A leucine lies at the middle of this site, on a strand that runs beside a helix, and it offers a binder both a greasy side chain and an exposed stretch of backbone. It belongs to a DUF7320 domain-containing protein from Tevenvirinae, and the binder is a nanobody, numbered straight along its sequence.

Target: MISDKKFKQEEFVGLCKDFAQACANKKPGSQVTLKQDPLVNGVIVTISYNGKQSHVSLTLTRDGSVKMETILGYV

Starting nanobody: QVQLVESGGGSVQAGGSLRLSCAASGNISSFFTMGWFRQAPGKEREGVAALWTLSGKTYYADSVKGRFTVSLDNAKNTVYLQMNSLKPEDTALYYCAAAREELVREGPLGSNYDYWGQGTQVTVSA

Predicted complex (target, then binder):
Amino acid sequence: MISDKKFKQEEFVGLCKDFAQACANKKPGSQVTLKQDPLVNGVIVTISYNGKQSHVSLTLTRDGSVKMETILGYV
Amino acid sequence: QVQLVESGGGSVQAGGSLRLSCAASGNISSFFTMGWFRQAPGKEREGVAALWTLSGKTYYADSVKGRFTVSLDNAKNTVYLQMNSLKPEDTALYYCAAAREELVREGPLGSNYDYWGQGTQVTVSA
């Protein structure tokens, strides 16, 4: 869970980069990518390892809160 | 299906300025990053400048910081590279590139881009 802090757009972008980098650092051998979410003001982080994928959605809400949701991988 | 077309290259004397343009087909907001790369004869292609399309956050190679500015005009589907205080070592073929996803381990100046333009020549004489 991201903190109660309110974020401006530039801070949110930095948070997404830092989160994705942390994911890559925790699991050497993984492939980690960032892309824009087409539906919301957000980023999808995809972590691929051993043929499995995990997706994390990070969204900046209108009140400046960051919402983080993990979506299980696909077959 | 995505095409990138560069323009604005040419010859200038050292200390001069040029502005490169990269017109993209389709909606530029569908890309996560866009960037400029260059390759001089006998050298490897290197990242020069890049931006995240969502925020406009920019990244520059150390060799061009303070002299080059990358920018985005969403309404025109165009990315620009303003090059000031040009030096002979800036002579190269300059490419525009775009990616739907950024590979985190390589970052925005890495060469993992999906779409590339044909390039525009920049020549800087002493």

Nothing here is measured: the structures are predicted, and each outcome comes from comparing computed interfaces.

That leucine is the target's Leu34. The nanobody's CDR3 pairs backbone to backbone with it and with Val32, CDR1 sits near the target's Lys35 and Gln36, and CDR2 reaches across to the helix at Val13 and Lys17. Each mutant is made from the best design so far, the parent. Swaps are always in the binder, and the residues they touch are the target's.

We begin in CDR3 with E102Y, V104Y and R105L. Glu102 pairs with the Leu34 backbone, Val104 lies between helix and strand, and Arg105 hydrogen-bonds to Ser30 and the backbone of Ala24, Lys27 and Ser30. The mutant is a far poorer predicted binder. It cannot be placed reliably, and the blame cannot be divided among the swaps.

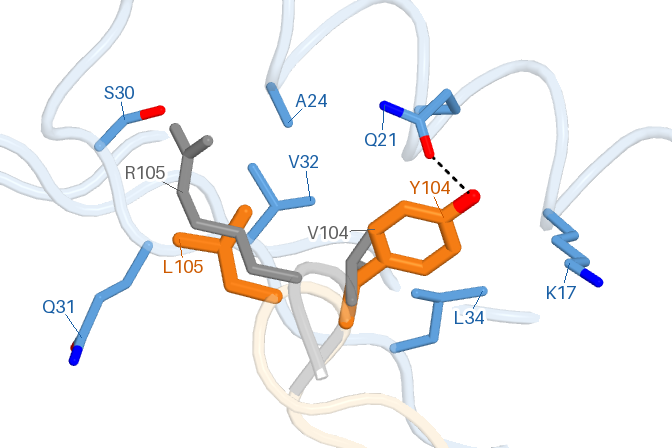
V104Y and R105L near the target's Ala24, Val32 and Leu34, with old side chains gray, new ones orange and target residues blue. Each close-up shows one of several predicted models, with close polar atoms joined by dashes; the text goes by what most predictions agree on, which may be fewer bonds.

F32V shrinks a CDR1 ring that rests on Leu34, Lys35 and Gln36, while R105H replaces the arginine at the target's loop. The calculation disfavors the pair and leaves the pose uncertain. Valine probably covers less of the strand, and histidine lacks arginine's reach.

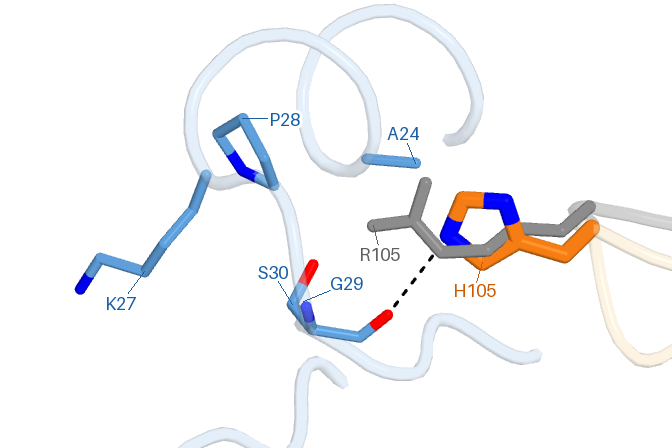
R105H beside the target's Ala24, Lys27 and Ser30.

Next come L54R and S55G in CDR2, with E101S in CDR3. Leu54 touches Gln36 and bonds to it through the backbone, Ser55 leans on Val13, and Glu101 lies along Thr33 and Lys35, bonding to the former. This mutant scores far below the parent. No dependable pose emerges, so there are no new contacts to explain the drop.

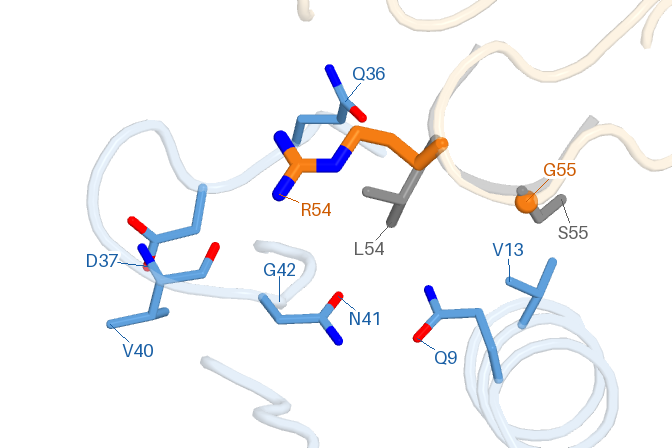
L54R and S55G, laid onto the parent's pose, near the target's Gln9, Val13 and Gln36.

F31E puts a charge where the binder's Phe31 only grazes Gln36, and R105L removes the arginine's hydrogen-bonding head. Together they are expected to hurt badly. The pose is again unresolved; the arginine is the likelier cause, since leucine's side chain cannot donate to backbone carbonyls.

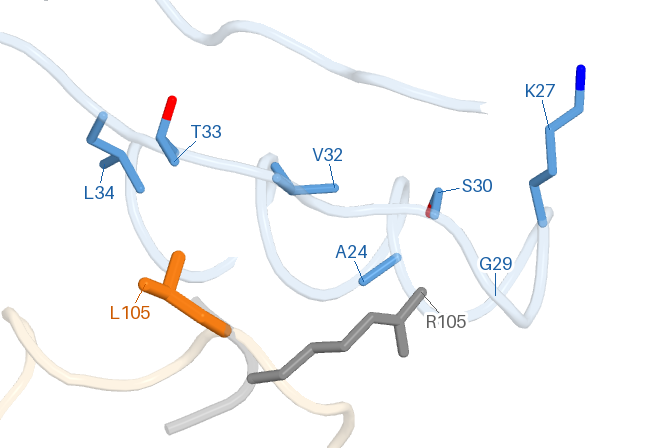
R105L among the target's Ala24, Lys27 and Ser30.

S29G trims a CDR1 serine at the fringe of Gln36, and R105E reverses the charge facing the target's loop. The result is strongly disfavored, with no trustworthy placement. Carbonyl oxygens that welcome an arginine would probably repel a carboxylate.

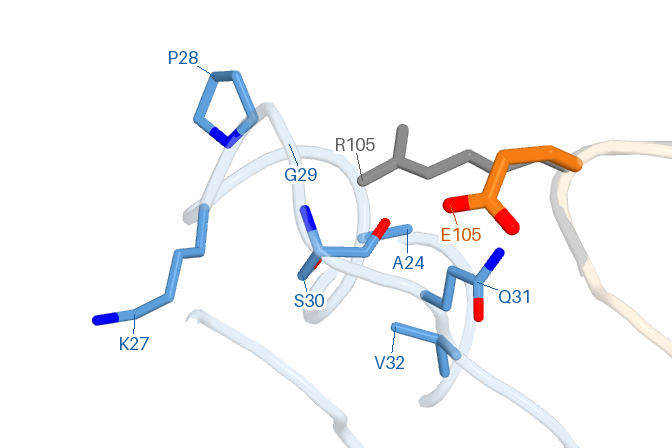
R105E next to the target's Ala24 and the loop from Lys27 to Ser30.

R100Y and L103D change two CDR3 residues with little direct contact: Arg100 brushes Leu34 and Lys35, and Leu103 skims Gln31, Val32 and Thr33. This is a far better predicted binder, and it becomes the parent. Asp103 hydrogen-bonds to Gln31, while Tyr100 stays peripheral. Elsewhere, the binder's Thr53 gains a bond to Gln36, the Leu54 backbone one to Gln9, and Val104 reaches Lys17, although some contacts go, including Glu101's bond to Thr33. Aspartate plausibly suits the polar strand face, and removing a positive charge near Lys35 may also help, but neither swap is tested alone.

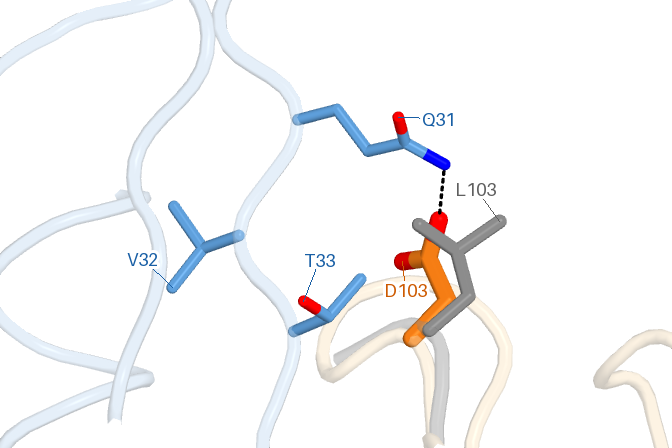
L103D alongside the target's Gln31, Val32 and Thr33.

Y100W enlarges the ring at the edge of the strand, and E102L replaces a glutamate that, in this parent, forms a salt bridge with Lys17. The mutant scores below the parent. Leu102 keeps the backbone pairing with Leu34 but cannot make the bridge, and Trp100 adds no firm contact. The missing charge pair is the simplest explanation.

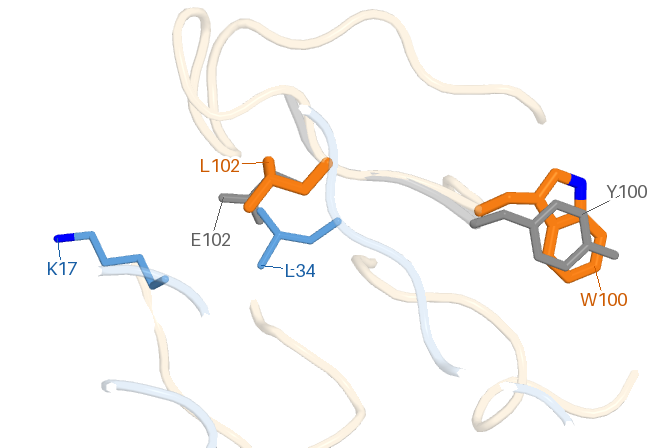
E102L and Y100W with the target's Lys17 and Leu34.

D103L returns leucine to the position bonded to Gln31, and R105N shortens the side chain that spans Ala24 to Ser30. The calculation disfavors this heavily. Leu103 merely rests against Gln31, Asn105 hardly reaches Gln21 and Ala24, and bonds from CDR1 and CDR2 to Gln36 disappear too. Asparagine can donate hydrogen bonds but seems too short to deliver them here.

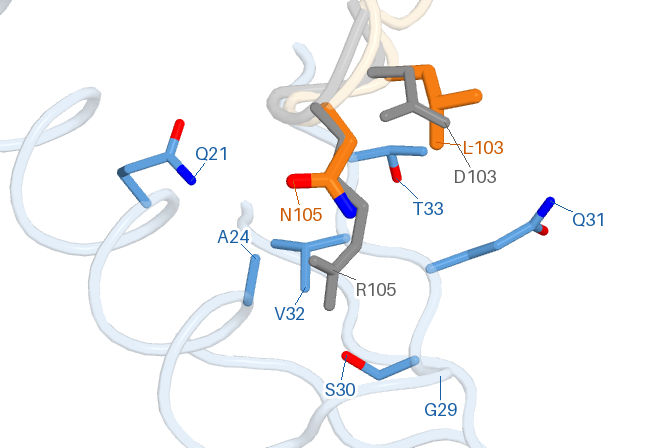
R105N and D103L near the target's Ala24, Ser30 and Gln31.

F32L and Y100L turn two rings into leucines. The binder's Phe32 currently covers Leu34, Lys35 and Val43, and Tyr100 is only in glancing contact with the strand. The mutant is a poorer predicted binder. Leu32 no longer reaches Val43, and the binder's Leu54 loses its bond to Gln9, suggesting that a smaller side chain underfills this patch.

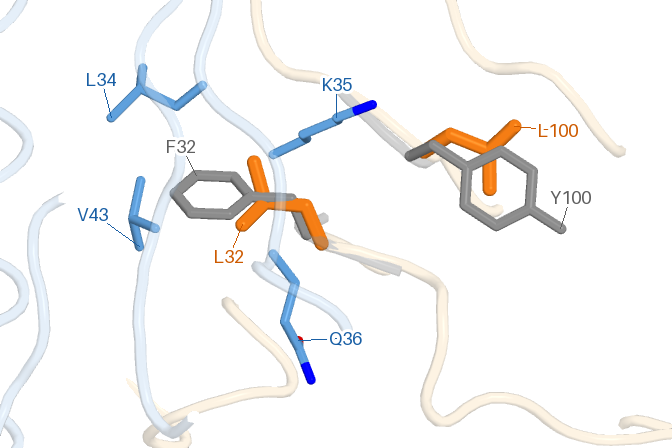
F32L and Y100L by the target's Leu34, Lys35 and Val43.

D103F replaces the partner of Gln31, and V104L lengthens the residue wedged among Lys17, Ala20, Gln21, Val32 and Leu34. These swaps score far below the parent. Phe103 lies on Gln31 and Thr33 without a hydrogen bond, while Leu104 keeps all of valine's neighbors. The lost bond may matter, as may leucine's different shape, but the contacts scarcely explain so large a fall.

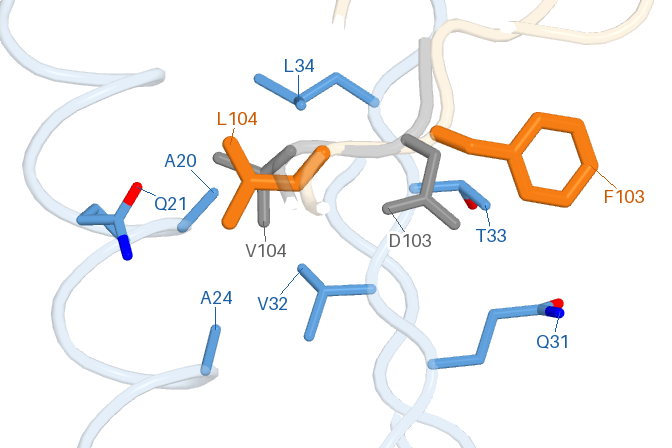
V104L and D103F against the target's Ala20, Gln21, Gln31, Val32 and Leu34.

In F31Q with R105Y, the outgoing residues are the binder's Phe31, now bonded to Gln36 through its backbone, and the arginine at the loop. The pair is expected to hurt a great deal, and the binder finds no settled position. Glutamine could in principle keep a backbone bond, whereas a stiff tyrosine is unlikely to reproduce arginine's fan of donors.

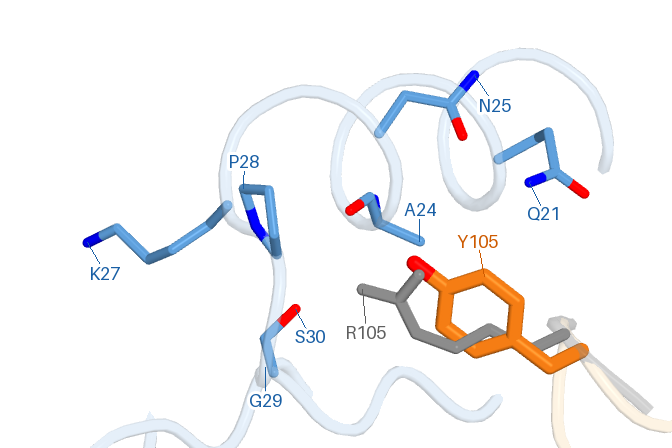
R105Y facing the target's Ala24, Lys27 and Ser30.

Y59W alters a CDR2 residue that just brushes Lys17, and V104F puts a ring in place of the valine between helix and strand. The mutant is disfavored. Trp59 makes no consistent contact, Phe104 trades Lys17 for Ala24, and the salt bridge from the binder's Glu102 is lost. The ring may be too bulky to sit where valine does.

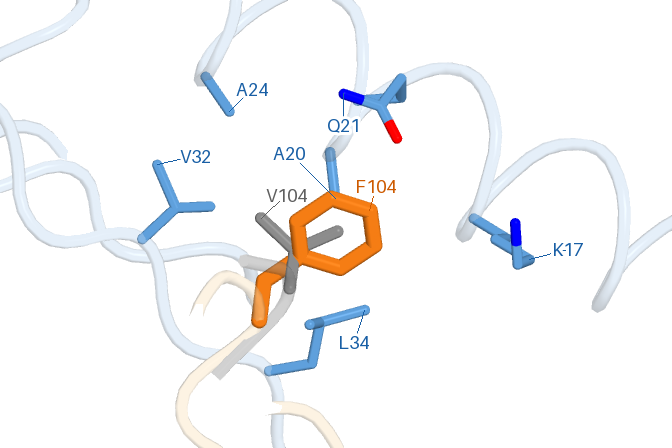
V104F among the target's Lys17, Ala20, Ala24, Val32 and Leu34.

T53V removes the CDR2 hydroxyl bonded to Gln36, and V104I adds a carbon in the groove by Ala20 and Leu34. This mutant scores above the parent and takes its place. Val53 retains only a slight touch on Gln36, Ile104 keeps valine's contacts and backbone pairing, and the binder's Leu54 now meets Phe12. Isoleucine may fill the groove better while preserving the beta branch that favors a strand, though the credit could belong to either swap.

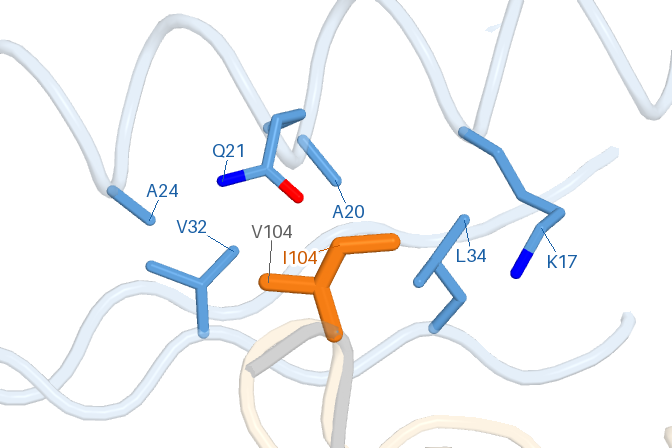
V104I between the target's Lys17, Ala20 and Gln21 and its Val32 and Leu34.

E101F replaces the glutamate lying across Thr33 and Lys35, and R105N again replaces the arginine bonded to the loop. The predicted binding is much poorer. Phe101 touches only Thr33, Asn105 makes none of the loop bonds, and the binder's Leu54 comes away from Gln9, Phe12 and Val13. Changes in CDR3 appear to unsettle CDR2 as well.

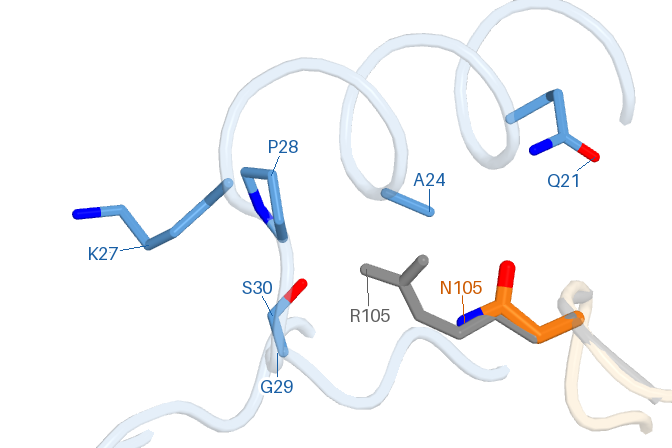
R105N near the target's Gln21, Ala24 and Ser30.

Y100R restores the starting residue at the margin of Leu34, Lys35 and Gln36, and R105E sets an acid where arginine holds the loop. The combination falls far below the parent in the calculation. Arg100 stays marginal, Glu105 bonds to Gln21 instead of the loop, and the binder's Glu102 loses its bridge to Lys17. The new bond is apparently no substitute for the arginine's network.

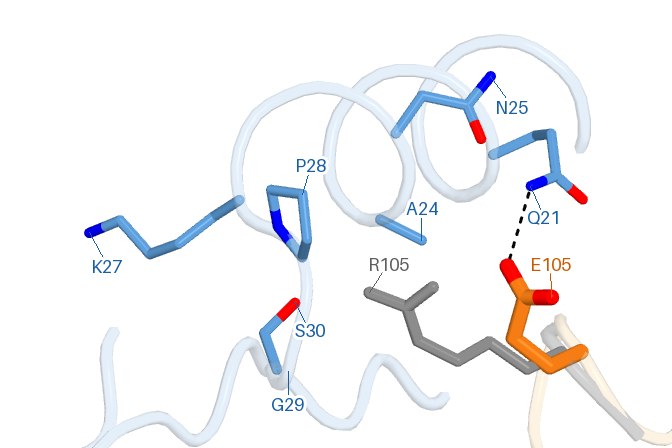
R105E with the target's Gln21, Ala24, Lys27 and Ser30.

E101L and E102M remove neighboring acids, one lying on Thr33 and Lys35, the other bridged to Lys17. They are expected to hurt. Leu101 keeps only Lys35, and Met102 holds the Leu34 backbone without the salt bridge. With a target lysine beside each position, negative charge probably suits them better than grease.

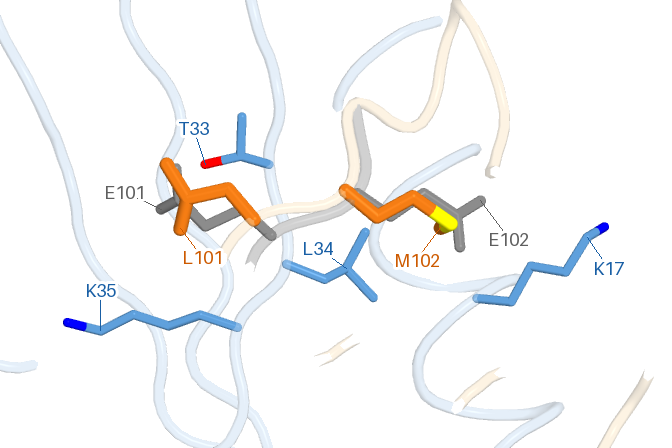
E102M and E101L near the target's Lys17, Thr33, Leu34 and Lys35.

S30N changes a CDR1 residue at the rim of Gln36, while W52L and K57R change CDR2, where Trp52 rests on Val13 and Lys17 and Lys57 on Glu10. The calculation favors this mutant, which becomes the parent. Asn30 and Leu52 touch the target only lightly, Arg57 has no steady partner, and the binder's Tyr59 gains a hydrogen bond to Lys17. Removing the indole may make room for that bond, but the swapped residues' own contacts do not explain the gain.

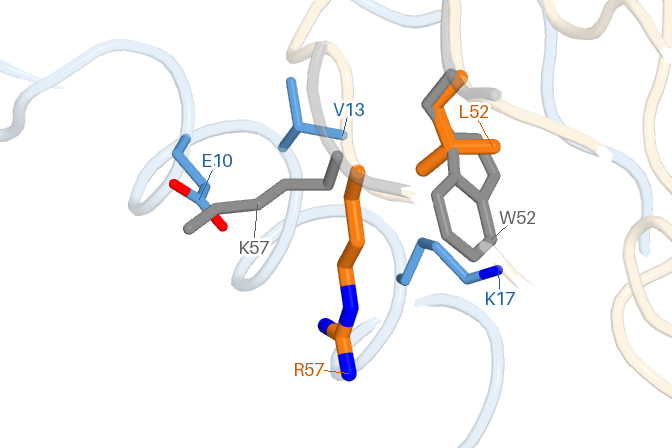
W52L and K57R across from the target's Glu10, Val13 and Lys17.

L52F puts a ring back where leucine grazes Val13 and Lys17, and Y100P replaces the tyrosine skirting the strand. The mutant is a much poorer predicted binder. Phe52 does settle onto Val13 and Lys17, but the binder's Tyr59 loses its bond to Lys17, and backbone bonds to Gln36 and Gln9 vanish. The ring may crowd the lysine, and proline may distort the approach to CDR3's paired segment.

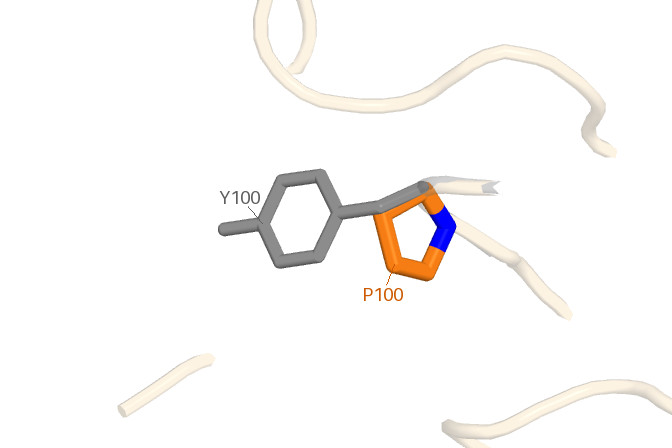
Y100P, with no target residue close enough to be drawn.

The best design overall carries S30N, W52L, T53V, K57R, R100Y, L103D and V104I. It scores far above the starting nanobody, and its interface is predicted with confidence.

Final nanobody: QVQLVESGGGSVQAGGSLRLSCAASGNISNFFTMGWFRQAPGKEREGVAALLVLSGRTYYADSVKGRFTVSLDNAKNTVYLQMNSLKPEDTALYYCAAAYEEDIREGPLGSNYDYWGQGTQVTVSA

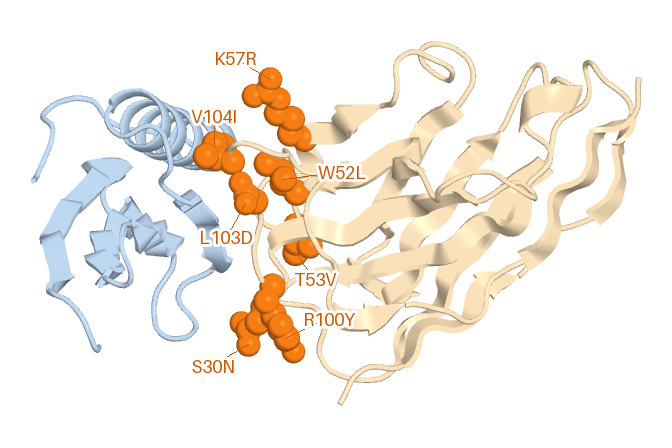
The whole final complex, with the target pale blue, the binder pale orange and the side chains that differ from the start as orange spheres.

What the predictions favor against this target is a CDR3 that pairs with the backbone of Val32 and Leu34 and presents the appropriate side chain to each face of that strand. Binder position 104 wants a beta-branched hydrophobe, isoleucine or valine, for the groove under Ala20 and Gln21. Position 105 wants arginine for the backbone of Ala24, Lys27 and Ser30; every mutant lacking it scores lower, though each also carries another swap. Acids are favored at 101 beside Lys35, at 102 for Lys17, and at 103 for Gln31.

Around that core, the calculation prefers phenylalanine at binder position 32 over Leu34 and Val43, tyrosine at 59 to bond with Lys17, and tyrosine at the peripheral position 100. The best design also keeps Leu54 and Ser55 against Val13, has a modest leucine at 52, and retains backbone bonds from CDR1 to Gln36 and from CDR2 to Gln9. The predictions argue against rings at 104, proline at 100, hydrophobic replacements for the CDR3 acids, and above all giving up the arginine at the target's loop.